# Redesigning a minibinder against PTS sugar transporter subunit IIB

The target is PTS sugar transporter subunit IIB from Lactobacillales.

Target sequence: MIKIRLICAMGMSTSMVVQKMREAADQLGLKADIAAQSETAFEEQGETVDLLLLGPQIGHLLAPLQERYRDAGFPIAVIDLMDYGMLNGEKILKDGLALIEEAK

Starting binder sequence: SREEVEAGKRAFRRLLRELGLSPREARRFLRELKEFIEEVEDELTEEERRALREQHEIRKEVVEEIEREQ

Predicted starting complex, target first:
């Protein structure tokens, strides 16, 4: 099961992106655990994941998070502005899967 | 085109149902997306801005339709 977490500025937009990504995973026959969390909740859980995605509004956190988790082995990326605004969960998921594969 | 608009409306209506959102919650989503579009406009091409605004109008029409049904 592939585990993906999104850290976003919050709101209904994030829920919609997650739902669209889940739908895309289902259509691919992929078992994936996709959910959004606050940065604080993600850090407190000490959770290992296969991919961490950042909403475009918090793209400035990319470098600090990459440094914090440099030994953890999972990729961190910022969601593309157009994909987020269009709620293009399929492209977000497929791009994320490519990053997971590249990290292997 | 008219068929693409109607397909977009159906898709968004389905999404609102799957998430169980009220019209009030859907309006909050529309405000969030409008604010997002405004915030990132300078980082986008004119074609990208137009696509996002067109999508926003489609979503807005869906919410208005749902509100009239209630």
């Amino acid at each position: 099961m592939i585990k993906i977490r999104l850290i976003c500025a919050m709101g209904m937009s994030t829920s919609m992106v997650v739902q669209k990504m889940r739908e895309a995973a289902d259509q691919l026959g992929l078992k994936a655990d996709i959910a959004a969390q606050s940065e604080t909740a993600f850090e407190e859980q000490g959770e290992t994941v296969d991919l961490l995605l950042l909403g475009p509004q918090i793209g400035h956190l990319l470098a600090p998070l990459q440094e914090r988790y440099r030994d953890a082995g999972f990729p961190i990326a910022v969601i593309d502005l157009m994909d987020y605004g269009m709620l293009n969960g399929e492209k977000i998921l497929k791009d994320g899967l490519a990053l997971i594969e590249e990290a292997k | 085109s008219r068929e693409e608009v109607e397909a977009g409306k159906r898709a968004f209506r389905r999404l609102l149902r799957e998430l169980g959102l009220s019209p009030r919650e859907a309006r909050r989503f529309l405000r969030e997306l409008k604010e997002f579009i405004e915030e990132v406009e300078d980082e986008l091409t004119e074609e990208e801005r137009r696509a996002l605004r067109e999508q926003h109008e489609i979503r807005k029409e869906v919410v208005e339709e749902i509100e009239r049904e209630q």

Every structure and binding outcome described here is a computational prediction, not a measurement.

Round 1. Our calculations indicate that two changes to the binder, leucine in place of Pro23 and leucine in place of Glu43, together favor complex formation. Both lie in the second helix. Position 43 rests against target Leu81 before and after, and leucine is the more natural partner for that nonpolar side chain. Position 23 has no lasting contact in either form, so any effect there is probably on the binder's own fold. Binder Arg28 also comes to lie against target Met12. We cannot divide the credit, and both changes go forward in the parent, the best design so far.

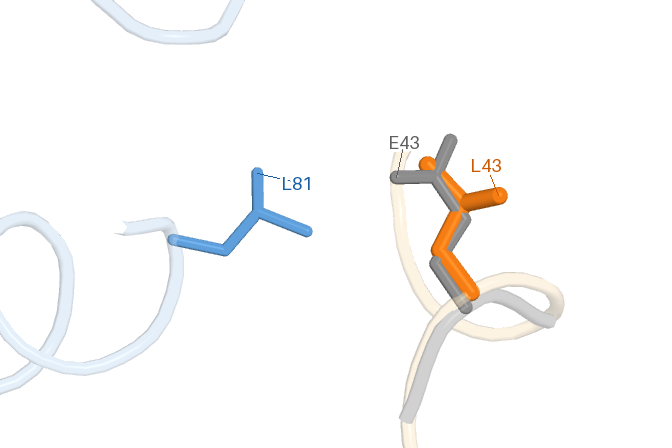
Leucine in place of binder Glu43 beside target Leu81, with the old side chain in gray, the new one in orange and the target in blue. Dashes in these pictures mark polar contacts in a single prediction; the text follows the consensus of the predictions, so the two can differ.

Round 2. If phenylalanine is introduced in place of Leu21, binding is predicted to improve. From the loop after the binder's first helix, the leucine reaches only target Met12, whereas the ring also meets Ser15 and Met16. Methionine packs well against aromatic rings, and the broader side chain probably covers this patch more fully. Phe21 joins Leu23 and Leu43 in the parent.

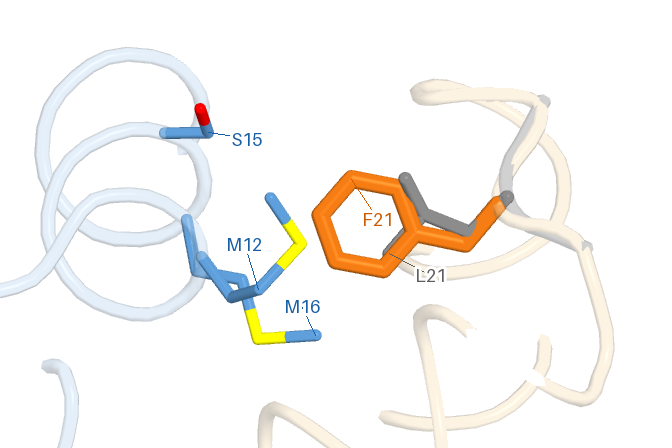
Phenylalanine in place of binder Leu21, with target Met12, Ser15 and Met16.

Round 3. The model suggests that leucine in place of Glu18, with arginine in place of Glu32, leaves affinity far lower than before. In the parent, Glu32 on the second helix lies against target Met10 and Met12 and hydrogen-bonds to the backbone of Met12 and Ser13, as well as to the Ser13 side chain. Arginine merely grazes Met10. On the binder's first helix, Leu18 removes a negative charge near target Glu23 and touches target Gln19, while Arg14 gains a salt bridge to that glutamate. Those look helpful, so I suspect the lost hydrogen bonds. The parent stays.

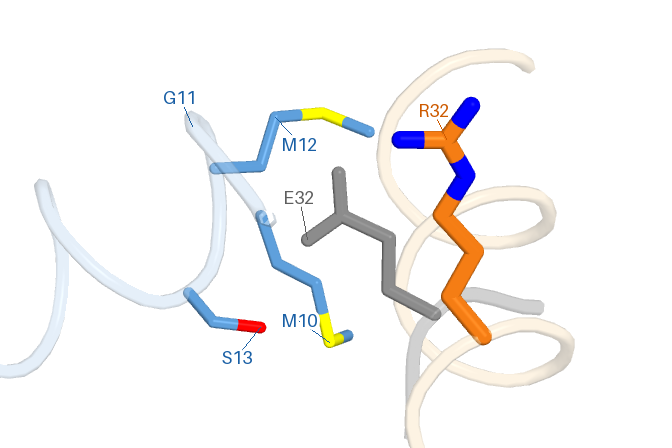
Arginine in place of binder Glu32, with target Met10, Gly11, Met12 and Ser13.

Round 4. The predicted binding call for lysine in place of Glu32 is a large loss. Lysine finds no stable contact, and binder Phe21 slips off target Ser15. This time the change stands alone, so the cost traces to position 32. Target Met12 and Ser13 sit at the start of a helix, where exposed backbone NH groups and a partial positive charge typically welcome a carboxylate. Lysine has the opposite charge and cannot accept those hydrogen bonds, which probably explains the result. The parent keeps its glutamate.

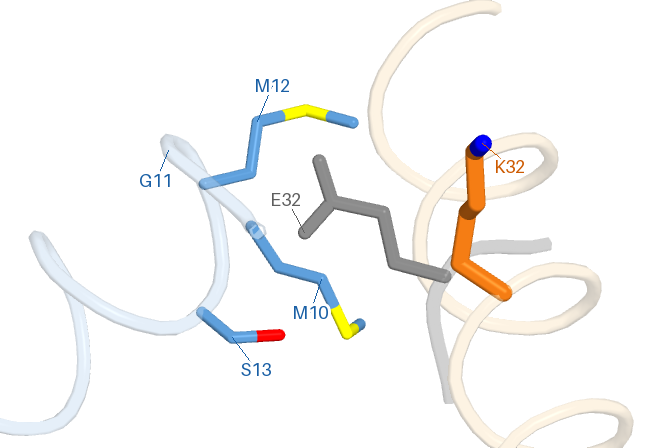
Lysine in place of binder Glu32, with target Met10 through Ser13.

Round 5. If I had to sum up the prediction for isoleucine in place of Leu15 and alanine in place of Leu19, it would be much worse. These leucines sit a turn apart on the binder's first helix and between them cover target Ser15, Met16, Gln19 and Lys20. Ile15 retains only target Lys20, and Ala19 just brushes target Gln19. Neither reaches Met16, so thinner packing along this target helix is the likely cause, despite a new contact between binder Phe29 and target Leu87. Neither change is kept.

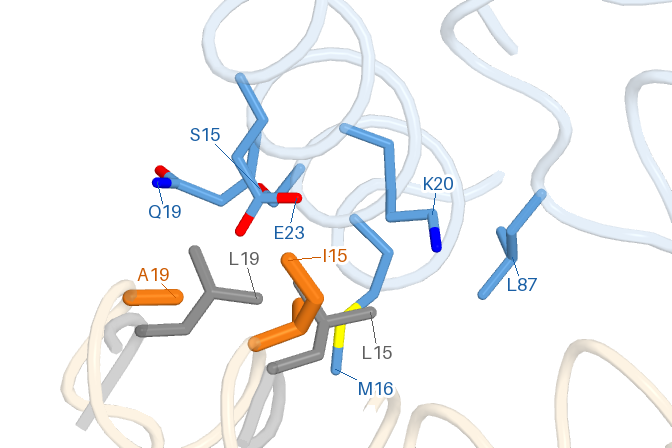
Isoleucine in place of binder Leu15 and alanine in place of binder Leu19, with target residues including Ser15, Met16, Gln19 and Lys20.

Round 6. The computed consequence of isoleucine in place of Leu15 and glutamine in place of Leu52 is greatly weakened binding. Here Ile15 holds target Met16 and Gln19 but loses Lys20. Gln52, on the third helix, preserves the leucine's contacts with target Met82, Gly85 and Met86 and adds a hydrogen bond to the Met82 backbone. Elsewhere, binder Phe21 leaves target Ser15 and Met16, and binder Leu44 leaves target Leu81. The altered branching at 15 or a polar amide among methionines could each be costly, and both changes are dropped.

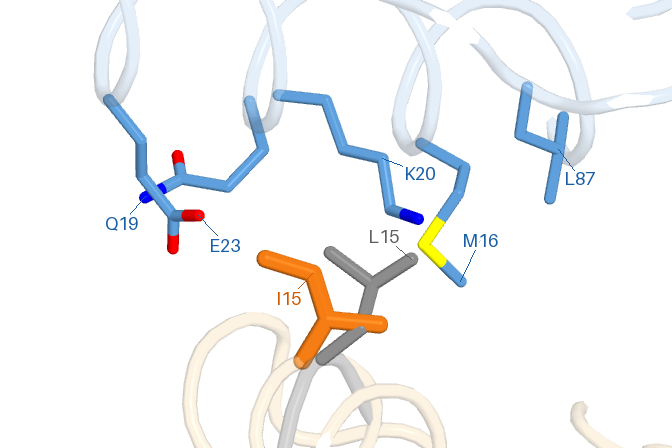
Isoleucine in place of binder Leu15, with target Met16, Gln19, Lys20, Glu23 and Leu87.

Round 7. Our calculations indicate that serine in place of Leu15, with isoleucine in place of Phe21, strongly disfavors complex formation. Serine trades the leucine's packing against target Met16, Gln19 and Lys20 for a hydrogen bond to Lys20. Ile21 still touches target Met12 and Met16 but misses Ser15. Both changes take nonpolar surface away from the same target helix, and a hydrogen bond to a flexible lysine is probably poor compensation. The parent stands.

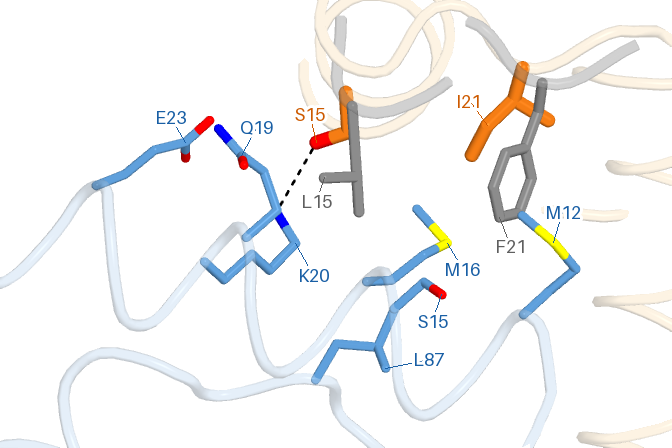
Serine in place of binder Leu15 and isoleucine in place of binder Phe21, with target residues including Met12, Ser15, Met16 and Lys20.

Round 8. If arginine is introduced in place of Glu32 and isoleucine in place of Phe36, binding is expected to weaken sharply. The binder cannot be placed reliably on the target, so there are no new contacts to read. In the parent, Phe36 projects from the second helix into a site formed by target Pro56, Gln57, Leu81, Tyr84 and Gly85, a turn away from the hydrogen bonds of binder Glu32. Losing ring and carboxylate together plausibly unseats the middle of the interface. Neither change goes forward.

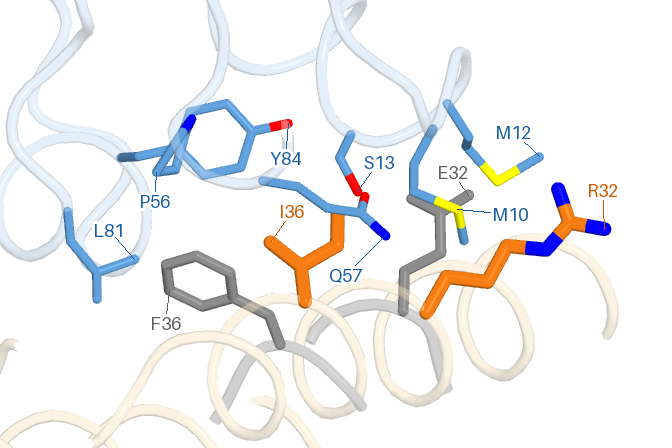
Isoleucine in place of binder Phe36 and arginine in place of binder Glu32, with target Met10, Met12, Ser13, Pro56, Gln57, Leu81 and Tyr84.

Round 9. The model suggests that methionine in place of both Leu15 and Phe36 leaves affinity far below the parent's. Met15 exchanges target Gln19 for Leu87, and Met36 keeps the ring's partners except target Gly85. Binder Glu32 also loses its bond to the target Ser13 side chain, while binder Phe21 and Leu43 part from target Ser15 and Leu81, respectively. Both replacements are nonpolar, so I infer that shape matters at one or both positions. The pair is set aside.

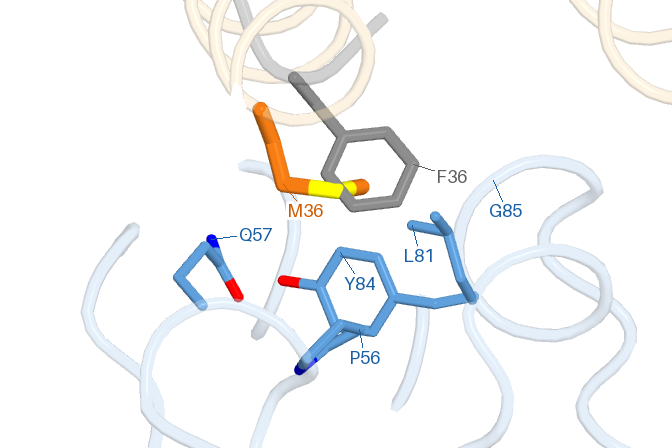
Methionine in place of binder Phe36, with target Pro56, Gln57, Leu81, Tyr84 and Gly85.

Round 10. The binding call for isoleucine in place of both Leu15 and Glu48 is a large predicted loss. In the parent, Leu15 lies across target Met16, Gln19 and Lys20, and Glu48 on the third helix touches target Met82. The variant yields no trustworthy arrangement of the complex, so contacts cannot explain it. Isoleucine at 15 has now fared badly with three different companions, which casts suspicion on it without isolating it. The parent is retained.

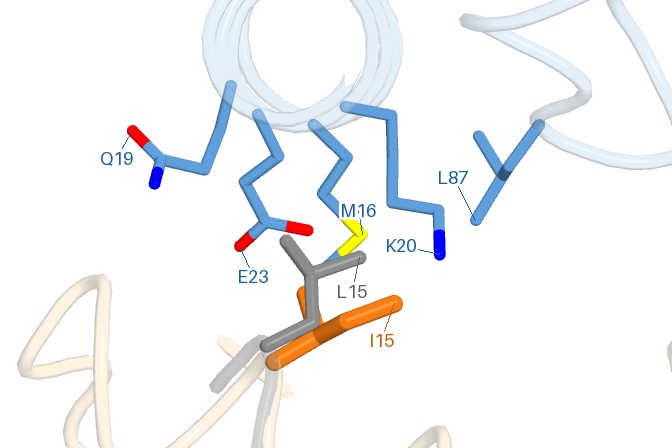
Isoleucine in place of binder Leu15, shown with target Met16, Gln19, Lys20, Glu23 and Leu87.

Round 11. In a word, the prediction for asparagine in place of Glu18 is neutral. The binder's glutamate sits near the like charge of target Glu23, and asparagine replaces that pairing with a hydrogen bond. It looks like an improvement, but water may screen the repulsion and compete for the new bond, leaving little to gain. The parent keeps Glu18.

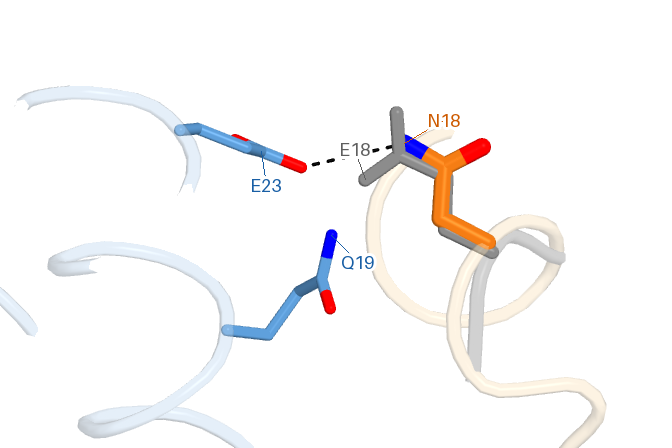
Asparagine in place of binder Glu18, with target Gln19 and Glu23.

Round 12. The modelled consequence of methionine in place of Glu32 and serine in place of Gln55 is much weaker binding. Met32 only skims target Gly11 and Met12, with none of the glutamate's hydrogen bonds, and binder Phe21 loses target Ser15. Ser55 touches target Met86 just as the glutamine does. The contacts point to position 32, although a cost at 55 cannot be excluded. Both changes are discarded.

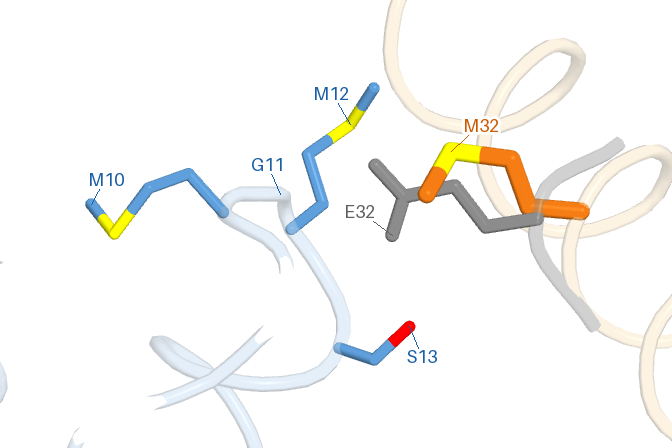
Methionine in place of binder Glu32, with target Met10 through Ser13.

Round 13. Our calculations indicate that tryptophan in place of Phe29, with phenylalanine in place of Arg59, strongly disfavors the complex. On the second helix, Trp29 keeps target Met12, Ser13 and Met16, adds Leu87 and hydrogen-bonds to Ser13. Binder Glu32, however, loses its own bond to that serine's side chain. On the third helix, Phe59 still touches target Leu87 but cannot reproduce the arginine's hydrogen bonds to the backbone of Gly85 and Met86. Either disruption could outweigh the added contacts, and the parent is unchanged.

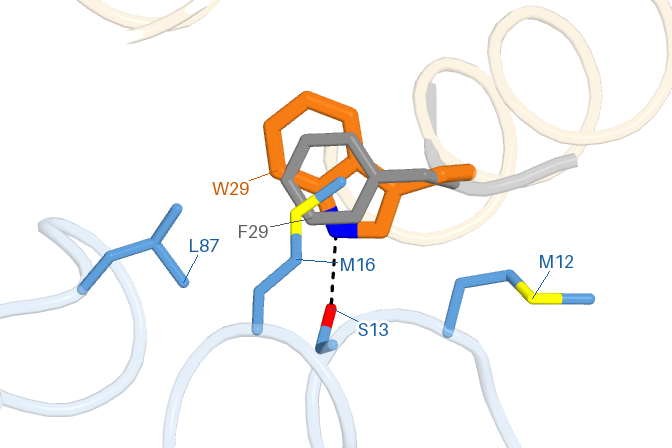
Tryptophan in place of binder Phe29, with target Met12, Ser13, Met16 and Leu87.

Round 14. If asparagine is introduced in place of Gln55, binding is predicted to weaken. Both side chains rest on target Met86, and binder Leu33 even gains a contact with target Gly85, so the contacts do not explain the loss. Glutamine's longer reach or its greater comfort in a helix may matter. Gln55 stays.

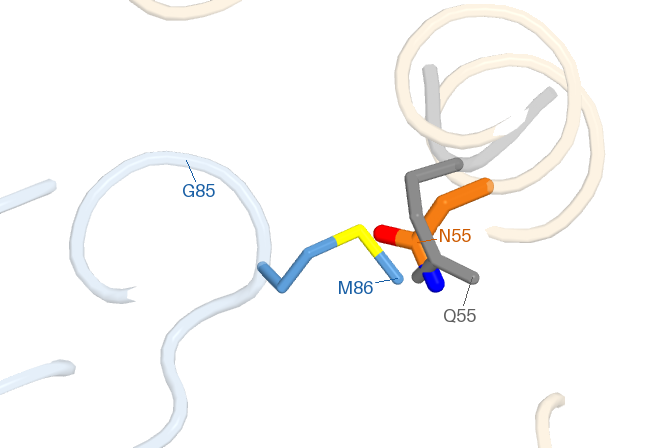
Asparagine in place of binder Gln55, with target Gly85 and Met86.

Round 15. The model suggests that tyrosine in place of Leu19, with serine in place of Glu32, leaves affinity much lower than before. Despite its size, Tyr19 keeps only target Gln19 and gives up Ser15 and Met16, while binder Leu15 loses its own contact with Gln19. Ser32 scarcely reaches target Ser13 and seems too short to make the glutamate's hydrogen bonds. Either change could account for the drop, and neither is adopted.

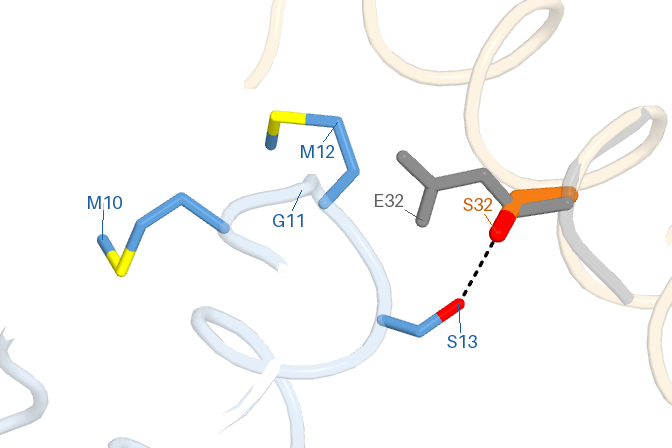
Serine in place of binder Glu32, with target Met10 through Ser13.

Round 16. The computed binding call for alanine in place of Leu15 is a loss. Alanine still touches target Met16 but falls short of Gln19 and Lys20. Binder Leu16 picks up target Met16 as binder Phe21 lets it go. This single change suggests that the leucine's reach is useful, though the penalty is milder than for the paired changes involving this position. The parent keeps Leu15.

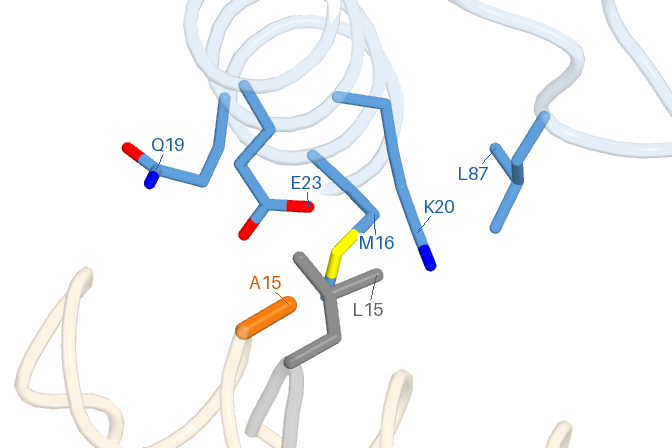
Alanine in place of binder Leu15, with target Met16, Gln19, Lys20, Glu23 and Leu87.

Round 17. Summed up briefly, the prediction for valine in place of Glu32 is far worse. Valine lies against target Met10 but makes no hydrogen bonds to Met12 or Ser13, and binder Phe21 again loses target Ser15. Since an uncharged replacement is also very costly on its own, the missing carboxylate is the simplest explanation for all the variants at this position. The change is not kept.

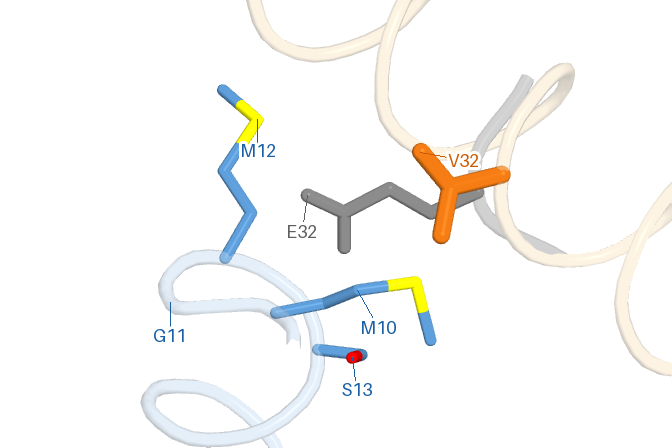
Valine in place of binder Glu32, with target Met10 through Ser13.

The best design overall is the parent from round 2, with phenylalanine in place of Leu21 and leucine in place of both Pro23 and Glu43. It is predicted to bind far better than the starting design, and its interface is modelled with confidence.

Final binder sequence: SREEVEAGKRAFRRLLRELGFSLREARRFLRELKEFIEEVEDLLTEEERRALREQHEIRKEVVEEIEREQ

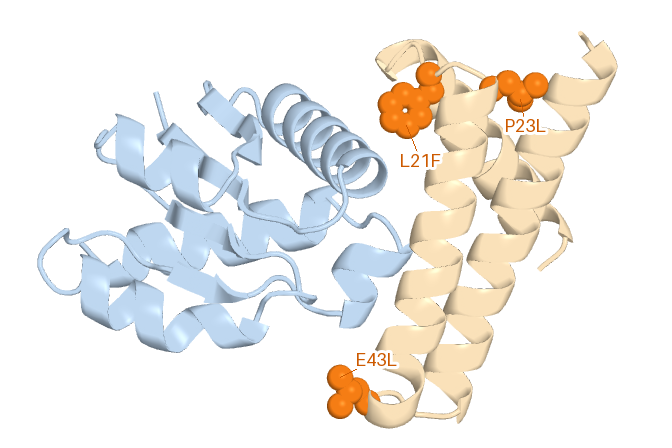
The whole final complex, with the target in pale blue, the binder in pale orange and the side chains that differ from the start as orange spheres.

The predictions most clearly favor glutamate at binder position 32, hydrogen-bonded to the start of the target helix at Met12 and Ser13. Positive, nonpolar and short polar replacements all fare badly, with lysine and valine tested alone. Around that anchor, they favor nonpolar cover for the target's methionines, particularly phenylalanine at 21 and leucine at 15, each supported by a single change. Binder Leu19 and Phe29 share this patch, and Phe36 occupies the site by target Pro56 and Tyr84. These look worth keeping, although they are varied only in pairs.

Along target Leu81 to Leu87, the favored binder offers leucines at 43 and 52, glutamine at 55 against Met86, and arginine at 59 to bond with the backbone. Of these, only position 55 is tested alone, and glutamine is preferred to asparagine. Removing the charge at binder position 18 brings no evident benefit. Overall, the predictions argue against trimming the interface leucines, treating nonpolar side chains as interchangeable, or gaining a new hydrogen bond at the expense of existing packing or the bonds made by Glu32.